Substitutions in a minibinder against an asterid glutathione S-transferase

The target is a glutathione S-transferase from asterids.

Target sequence: MGTGEVQETAKKNIVECFKVLESELGEKPFFGGDSFGLVDVSLVPFSSRFYTLEKCGNFSMADKCPRLVSWANRCMERESVSKSLPDQYKVYDFVMGLRKKQLQSQQKG

Starting binder: MSILEEVKEFIKEEFKAGFKIAKDAFKKQDGKEKKLVKLIFKAHKDYIDFIMPDFSDKDKKIILKQIKKVFKKLLKEYQ

The predicted pose of the binder on its target:
Amino acid sequence: MGTGEVQETAKKNIVECFKVLESELGEKPFFGGDSFGLVDVSLVPFSSRFYTLEKCGNFSMADKCPRLVSWANRCMERESVSKSLPDQYKVYDFVMGLRKKQLQSQQKG
Amino acid sequence: MSILEEVKEFIKEEFKAGFKIAKDAFKKQDGKEKKLVKLIFKAHKDYIDFIMPDFSDKDKKIILKQIKKVFKKLLKEYQ
């Protein structure tokens, strides 16, 4: 189930949030400028969610928010990031597993 | 483990990774950064709605409360 009014509203709001963040990033490599800062730390877990957003929301992050995609790739070059965050395909599998369990619970209940 | 508890644990593990990353970062915070961090926190309501649209408002609020505690800790740690 990738559709529905709740999901579409949520998708729109997330993309709007990302566009605001993209504007604040501007031409900087990181939100902290040349250095990885607090905003980068706060946002980088969302980079593991991009595939889930794309597949479940039927849109392209590279089309909507290309600077954030580039930013996420730069963050992954940091060992602390790449070794700490789950890859985006594992996040997708987890979300789809949860949705399957919820569907089964609703059908049994 | 309930579906709610699985979501809570998954979100917790994502932010546990974030704290490891934070120890690698320079500490810098001003009013603009604080506003952006709060914006990122608020986006989590929409993310929960997106991944679990059938969750009740009560369940979503429980998860958001956990996420809020993490964000408060980040802001305190990096003053």
């Amino acid at each position: 189930m990738g559709t529905g009014e709740v999901q579409e509203t949520a998708k729109k709001n997330i993309v709007e949030c990302f566009k605001v963040l993209e504007s604040e990033l501007g031409e900087k490599p990181f939100f902290g400028g040349d250095s990885f800062g607090l905003v980068d730390v706060s946002l980088v877990p969302f980079s593991s969610r991009f595939y889930t957003l794309e597949k479940c929301g039927n849109f392209s992050m590279a089309d909507k928010c290309p600077r954030l995609v580039s930013w996420a790739n730069r963050c992954m070059e940091r060992e602390s990031v790449s070794k700490s965050l789950p890859d985006q395909y594992k996040v997708y599998d987890f979300v789809m597993g949860l949705r399957k369990k919820q569907l089964q619970s609703q059908q049994k209940g | 483990m309930s579906i709610l508890e699985e979501v809570k644990e998954f979100i917790k593990e994502e932010f546990k990774a974030g704290f490891k990353i934070a120890k690698d970062a320079f500490k810098k915070q001003d009013g603009k950064e604080k506003k952006l961090v709060k914006l990122i926190f608020k986006a989590h309501k929409d993310y929960i709605d997106f991944i679990m649209p059938d969750f009740s408002d009560k369940d979503k609020k429980i998860i958001l409360k956990q996420i809020k505690k993490v964000f408060k800790k980040l802001l305190k740690e990096y003053q």

Every complex described here was modeled, and every binding outcome is a prediction from those models rather than a measurement.

1. I3V/F55L. In the starting binder, I3 rested against target K101 and Q102, and F55 also met Q102. The pair was computed to be favorable and became the running best. V3 kept the isoleucine's contacts, L55 only grazed Q102, and binder M52 gained target R99. Smaller side chains may have let this end settle more comfortably, though neither substitution was tested alone.

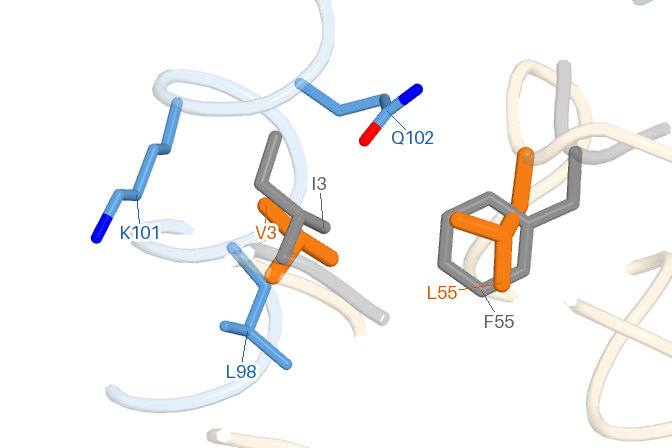
I3V/F55L near target L98, K101 and Q102, with old side chains gray, new ones orange and target residues blue. Dashes in these pictures mark polar contacts in a single prediction; the text goes by what most predictions agree on, which may be fewer bonds.

2. F26D/I40V. Binder F26 touched target S35 and made a backbone hydrogen bond with F36, while binder I40 sat against target L21, S42, L43 and F46. Predicted affinity was essentially unchanged, and neither was kept. D26 retained the backbone bond, which needs no particular side chain. V40 lost only target F46, suggesting that a slightly shorter branched residue could serve here.

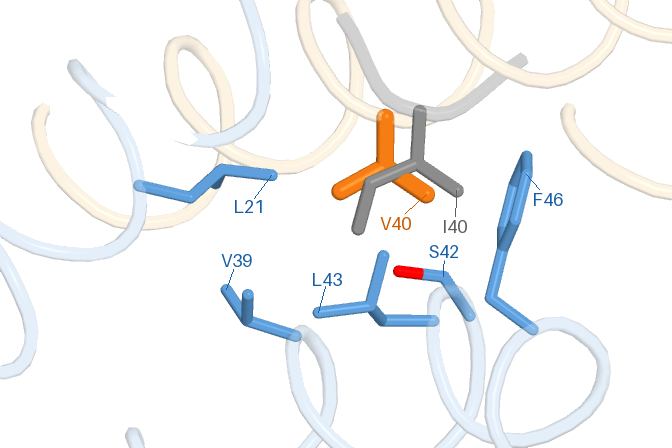
I40V with target L21, V39, S42, L43 and F46.

3. V3I/A25F/M52K. Binder V3 touched target K101 and Q102, A25 lay against target F36 and G37, and M52 reached target L98, R99 and Q102. This variant ranked worse and was dropped. The binder shifted: I3 had no stable contact, F25 met target L38 instead, and K52 lost L98. The ring may have been too bulky for the alanine's spot, and lysine put positive charge beside target R99.

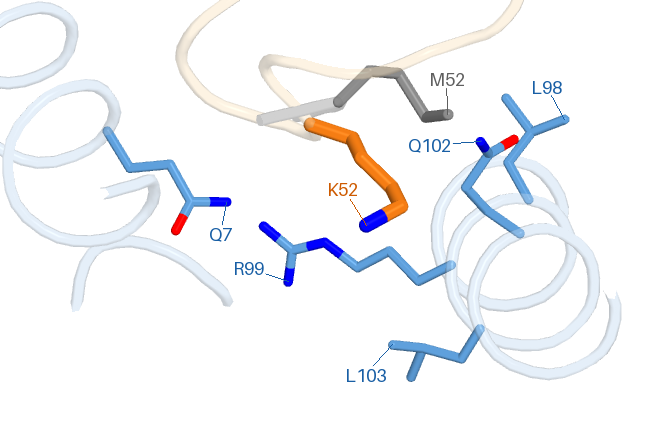
M52K with target L98, R99 and Q102.

4. I40F/L74V. Binder I40 occupied the patch formed by target L21, S42, L43 and F46, and binder L74 touched target L38, V41 and S42. Predicted affinity decreased sharply, so both were discarded. The model could not place the binder reliably, leaving no new contacts to read. Crowding by the ring at 40 or a gap left at 74 would be plausible causes.

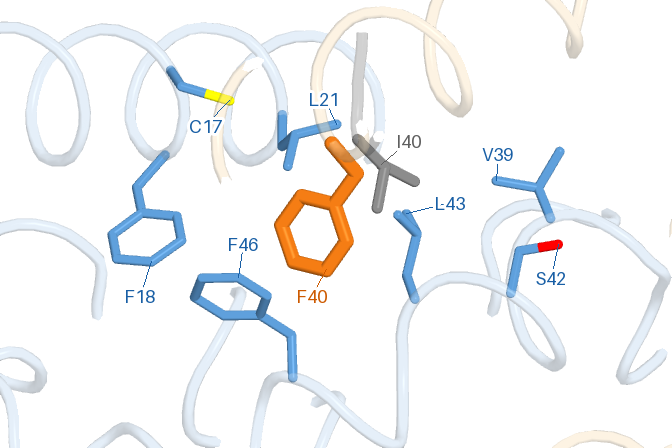
I40F with target C17, L21, L43 and F46.

5. E14Q/Y47R/M52L. Binder E14 formed a salt bridge with target R49, Y47 lay against target F46, R49 and L53, and M52 touched target L98, R99 and Q102. The set was predicted to diminish binding greatly and was rejected. Q14 hydrogen-bonded to R49 without balancing its charge, while R47 lost L53 and brought another positive charge close to R49. L52 retained only L98. Unfavorable electrostatics around the target arginine probably contributed.

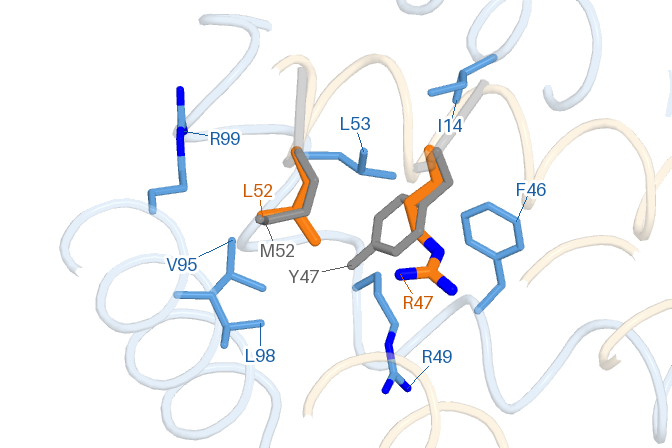
Y47R/M52L with target F46, R49, L53, L98 and R99.

6. M1K/L36K/I40A. The backbone of binder M1 hydrogen-bonded to target K101, L36 touched target E24 and V39, and I40 covered the patch around target L21 and L43. The combination was computed to be unfavorable and was not kept. K1 preserved the backbone bond, but K36 lost V39 and sat near the like-charged target K28. A40 reached only L43, so alanine was probably too small where valine had sufficed.

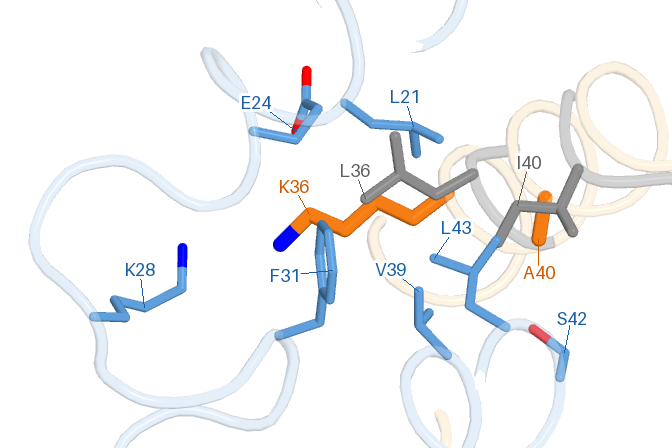
L36K/I40A with target L21, E24, K28, V39 and L43.

7. H44E/M52F. Binder H44 touched target F46 and hydrogen-bonded to R49, and binder M52 lay along target L98, R99 and Q102. Predicted affinity decreased, leaving the running best unchanged. E44 formed a salt bridge with R49, F52 lost Q102, and farther away binder I21 lost target S84 and L85. The new charge pair looked suitable, and these contacts did not establish which substitution was responsible.

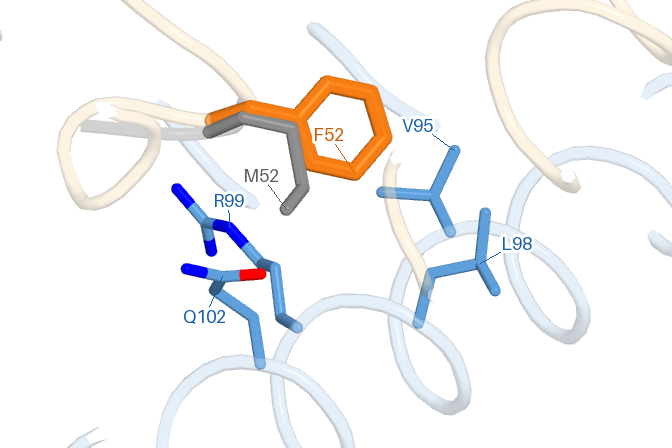
M52F with target V95, L98, R99 and Q102.

8. F71Y/Y78F. Binder F71 made only glancing contact with target S42, and binder Y78 rested on target L38. The variant ranked worse and was set aside. Y71 hydrogen-bonded to the S42 backbone and F78 kept L38, but binder D24 lost its salt bridge and backbone bond with target R78. Accommodating the new hydroxyl may have cost better interactions elsewhere.

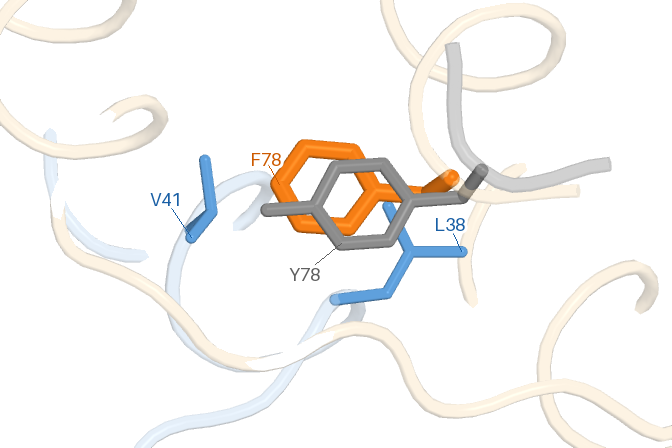
Y78F with target L38 and V41.

9. F10Y/F26D/H44E. Binder F10 touched target F94, F26 met the target's S35–F36 loop, and H44 contacted target F46 and R49. Together these were predicted to boost binding, and all three entered the running best. Y10 kept F94, D26 added a hydrogen bond to S35, and E44 made a salt bridge with R49. Better polar pairing was a likely reason, although F26D and H44E had each appeared earlier, in other combinations, without a gain.

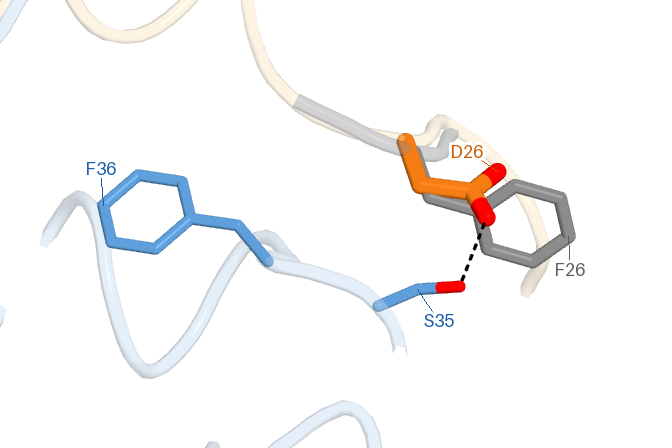
F26D with target S35 and F36.

10. K20Y/A25V/I40H. Binder K20 just brushed target S84, A25 sat against target F36 and G37, and I40 touched target L21, S42 and L43. This set was computed to be strongly unfavorable and was dropped. Y20 met target S80, V25 kept the alanine's partners, and H40 exchanged L21 for target F46. A polar ring probably suited that largely hydrophobic patch poorly, and valine may have crowded the target loop.

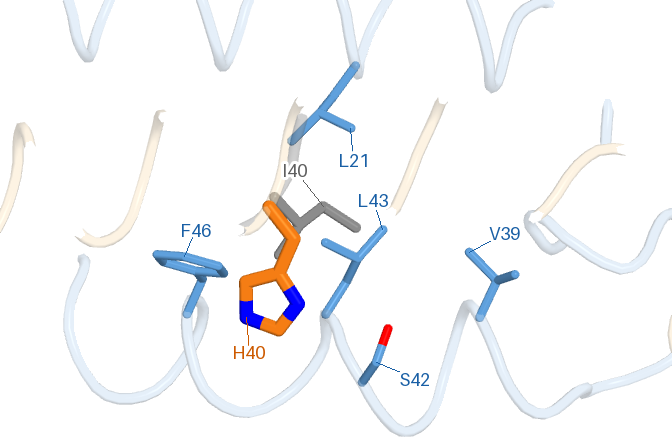
I40H with target L21, S42, L43 and F46.

11. Y10K/A25K. Binder Y10 leaned on target F94, and A25 on target F36 and G37. Predicted affinity decreased steeply, and the running best stood. K10 still reached F94, while K25 traded F36 for target L38. Both put a charge beside nonpolar surface, a likely cost. Phenylalanine, valine and lysine at 25 had now all appeared in poorer variants, hinting at limited room there.

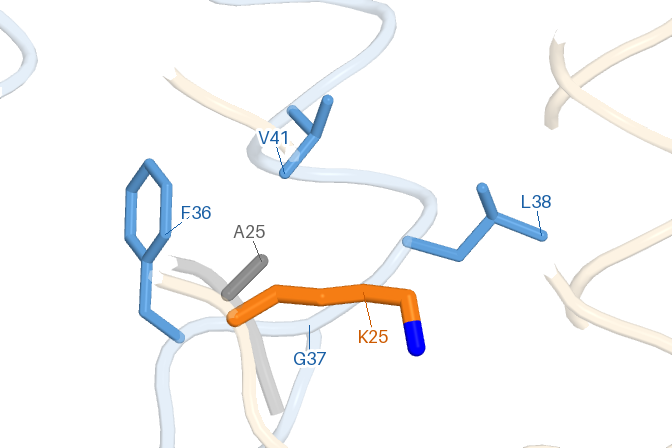
A25K with target F36, G37, L38 and V41.

12. D24N/D26Y/P53Y. Binder D24 made a salt bridge and a backbone bond with target R78 and hydrogen-bonded to S80. Binder D26 bonded to target S35 and F36, and P53 touched target T3, V6 and Q7. The variant ranked far worse and was discarded. N24 scarcely reached R78 or S80, Y26 lost the S35 hydrogen bond, and Y53 touched target T3 and L103 instead of V6 and Q7. Losing the acids' polar links probably mattered, as might losing proline's rigidity.

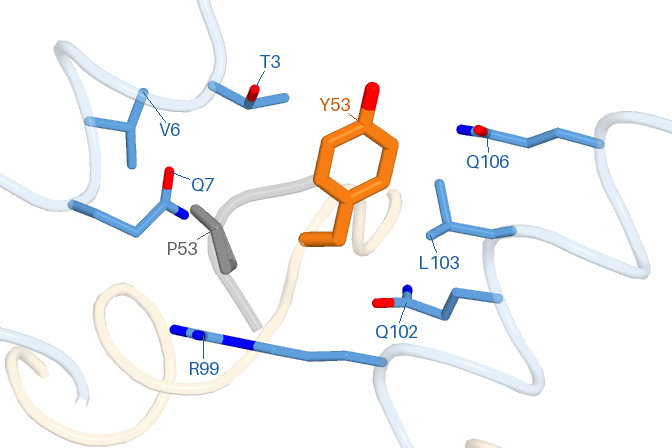
P53Y with target T3, V6, Q7 and L103.

13. I21L/E44Y. Binder I21 nestled among target F36, V44, V81, S84 and L85, while binder E44 touched target F46 and paired with R49. These substitutions were predicted to diminish binding severely and were not kept. L21 on the binder met target V41, S80 and V81, giving up most of the isoleucine's partners. Y44 hydrogen-bonded to the F46 backbone but had no salt bridge. Both side-chain shape and charge pairing may have suffered.

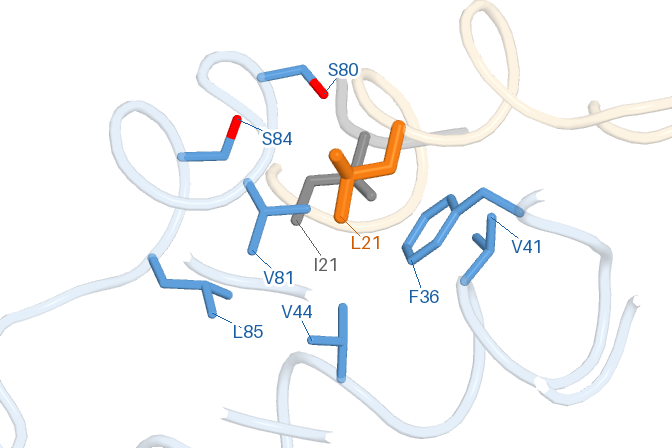
I21L with target F36, V41, V44, V81, S84 and L85.

14. E14Y/I21Y/F50Y. Binder E14 paired with target R49, I21 filled the site around target F36 and V81, and F50 lay among target Q7, K11, I14, L53, C56 and G57. Predicted affinity decreased, and none was carried forward. Y14 hydrogen-bonded to the backbone of target P45, Y21 spread onto target V41, P45 and S80, and Y50 bonded to the L53 and G57 backbones. The wider contact apparently did not repay the lost salt bridge or the cost of burying hydroxyls.

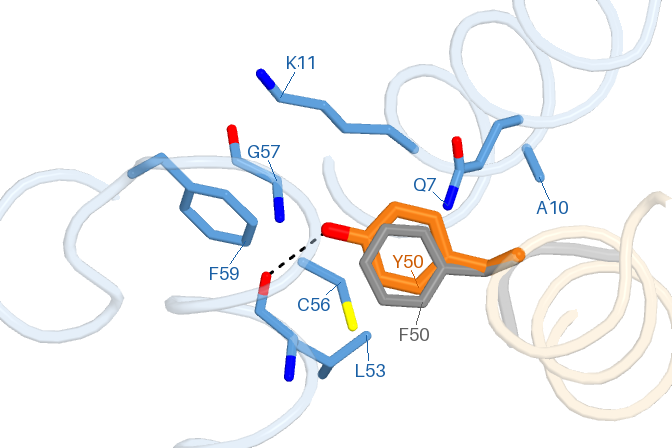
F50Y with target Q7, K11, L53, C56 and G57.

15. E33I/P53S/D54E. Binder E33 touched target L38 and V39, P53 touched target T3, V6 and Q7, and D54 met target T3 and Q106. The trio was computed to be highly unfavorable and was rejected. I33 lost V39, S53 kept only Q7, now with a hydrogen bond, and E54 bonded to target T3, Q102 and Q106. Exposed hydrogen bonds compete with water and may have gained little, while removing proline could have loosened the binder loop.

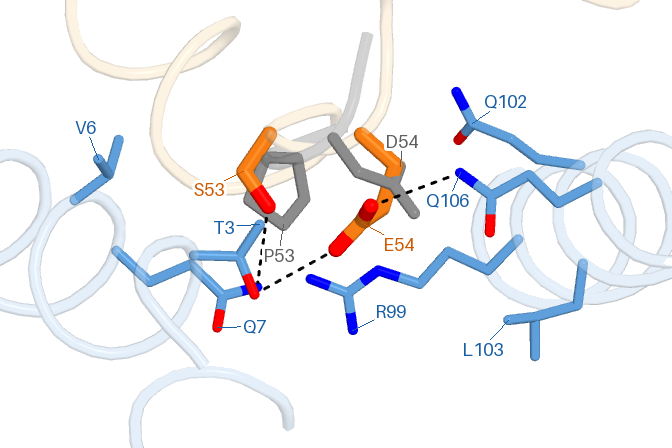
P53S/D54E with target T3, V6, Q7, Q102 and Q106.

16. G18I/I51L/Y78F. Binder G18 hardly reached target V41, I51 touched target V95 and made a backbone bond to R99, and Y78 rested on target L38. Predicted affinity increased, and this became the running best. I18 met target P45, L51 added target T52 and C56 while keeping its old contacts, and F78 added target G37. Fuller hydrophobic packing was the likely reason, and replacing glycine may have steadied the first helix. The credit could not be divided, and Y78F had earlier appeared in a poorer variant.

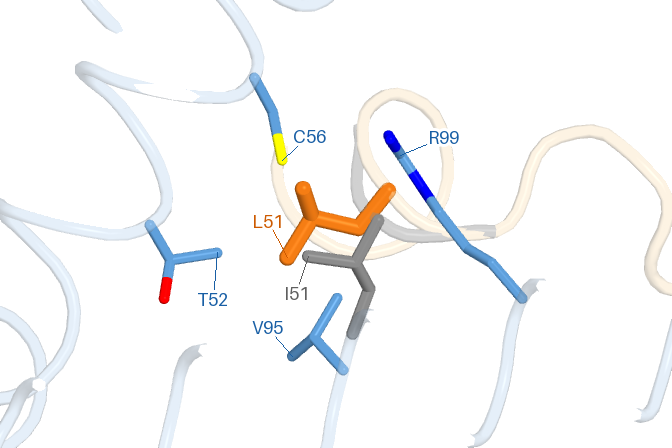
I51L with target T52, C56, V95 and R99.

17. D26T/K32Y/D54Y. Binder D26 bonded to target S35 and F36, K32 formed a salt bridge with target E24, and D54 made backbone bonds to target Q102 and Q106. The variant ranked about level with the running best and was not adopted. T26 kept just the F36 backbone bond, Y32 hydrogen-bonded to E24, and Y54 lay against target R99 and Q102. These positions seemed tolerant, unless gains and losses canceled.

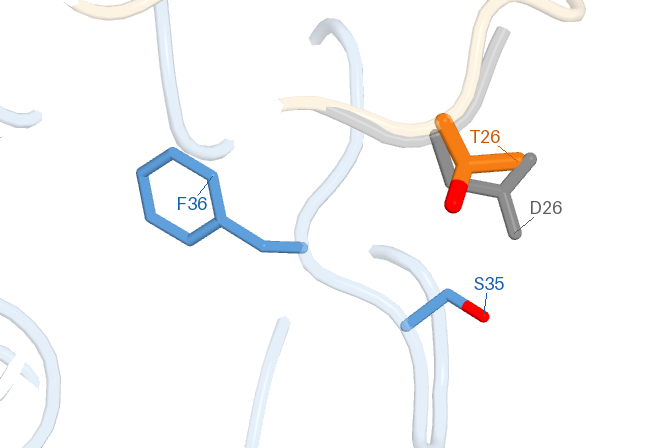
D26T with target S35 and F36.

18. M1P/M52F. Binder M1 made a backbone bond to target K101, and M52 touched target L98 and R99. The pair was computed to be roughly neutral, so both methionines stayed. P1 and F52 reproduced those contacts, probably explaining the lack of change. This also suggested that phenylalanine at 52 was not inherently harmful, despite variant 7.

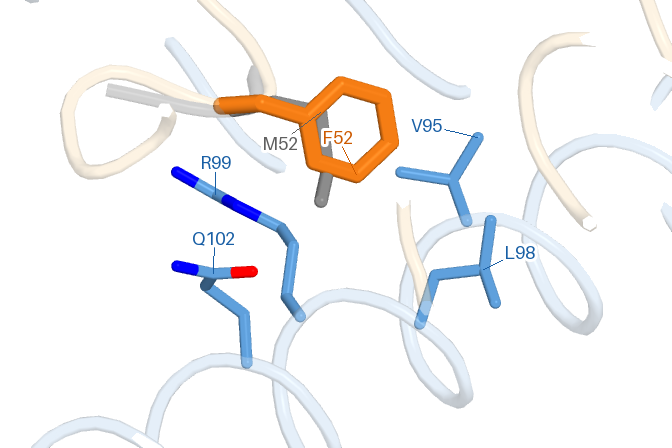
M52F with target V95, L98, R99 and Q102.

19. E44K/D46I. Binder E44 touched target F46 and paired with R49, and binder D46 lay against target A10, N13 and I14. Predicted affinity decreased substantially, and both were dropped. I46 kept the aspartate's neighbors, while K44 hydrogen-bonded to the backbone of target S42 but lost the salt bridge. Reversing the charge near R49 was the likeliest cause, although it was not isolated.

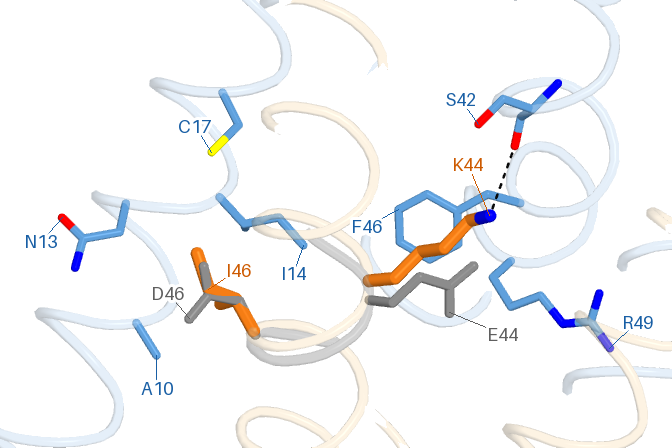
E44K/D46I with target A10, N13, I14, F46 and R49.

The best design overall came from variant 16 and carried I3V/F10Y/G18I/F26D/H44E/I51L/F55L/Y78F. It ranked far better than the start, and its interface was modeled with confidence.

Final binder: MSVLEEVKEYIKEEFKAIFKIAKDADKKQDGKEKKLVKLIFKAEKDYIDFLMPDLSDKDKKIILKQIKKVFKKLLKEFQ

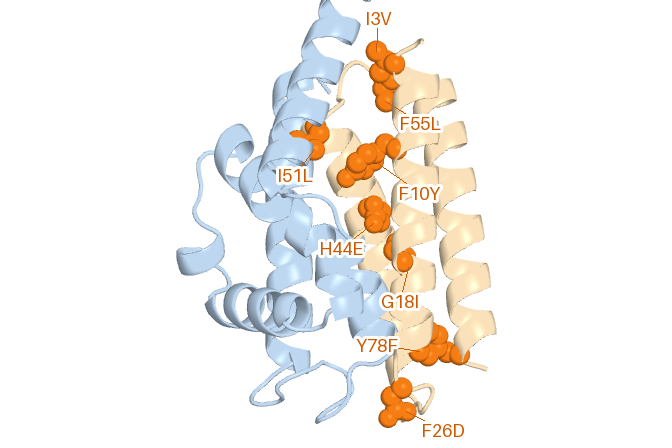
The whole final complex, with the target pale blue, the binder pale orange and side chains that differ from the start as orange spheres.

Because substitutions always came in groups, the preferences at single positions are inferences. The predictions favored a closely fitted hydrophobic interface: isoleucine at binder 21 against target F36, V81 and L85, isoleucine or valine at 40 against target L21 and L43, and alanine at 25 beside the target loop. The best design also had isoleucine at 18 on target P45, leucine at 51 against target C56 and V95, and aromatic rings at 10, 47 and 50 against target F94, F46 and L53.

Around that core, the predictions favored acids at binder 14 and 44 for target R49 and at 24 for target R78, with proline retained at 53. Binder positions 1, 26, 32 and 54 looked more forgiving. They disfavored positive charge near target R49 or K28, larger residues at binder 25, rings or alanine at 40, and added hydrogen bonds that came at the expense of a salt bridge or a snug nonpolar fit.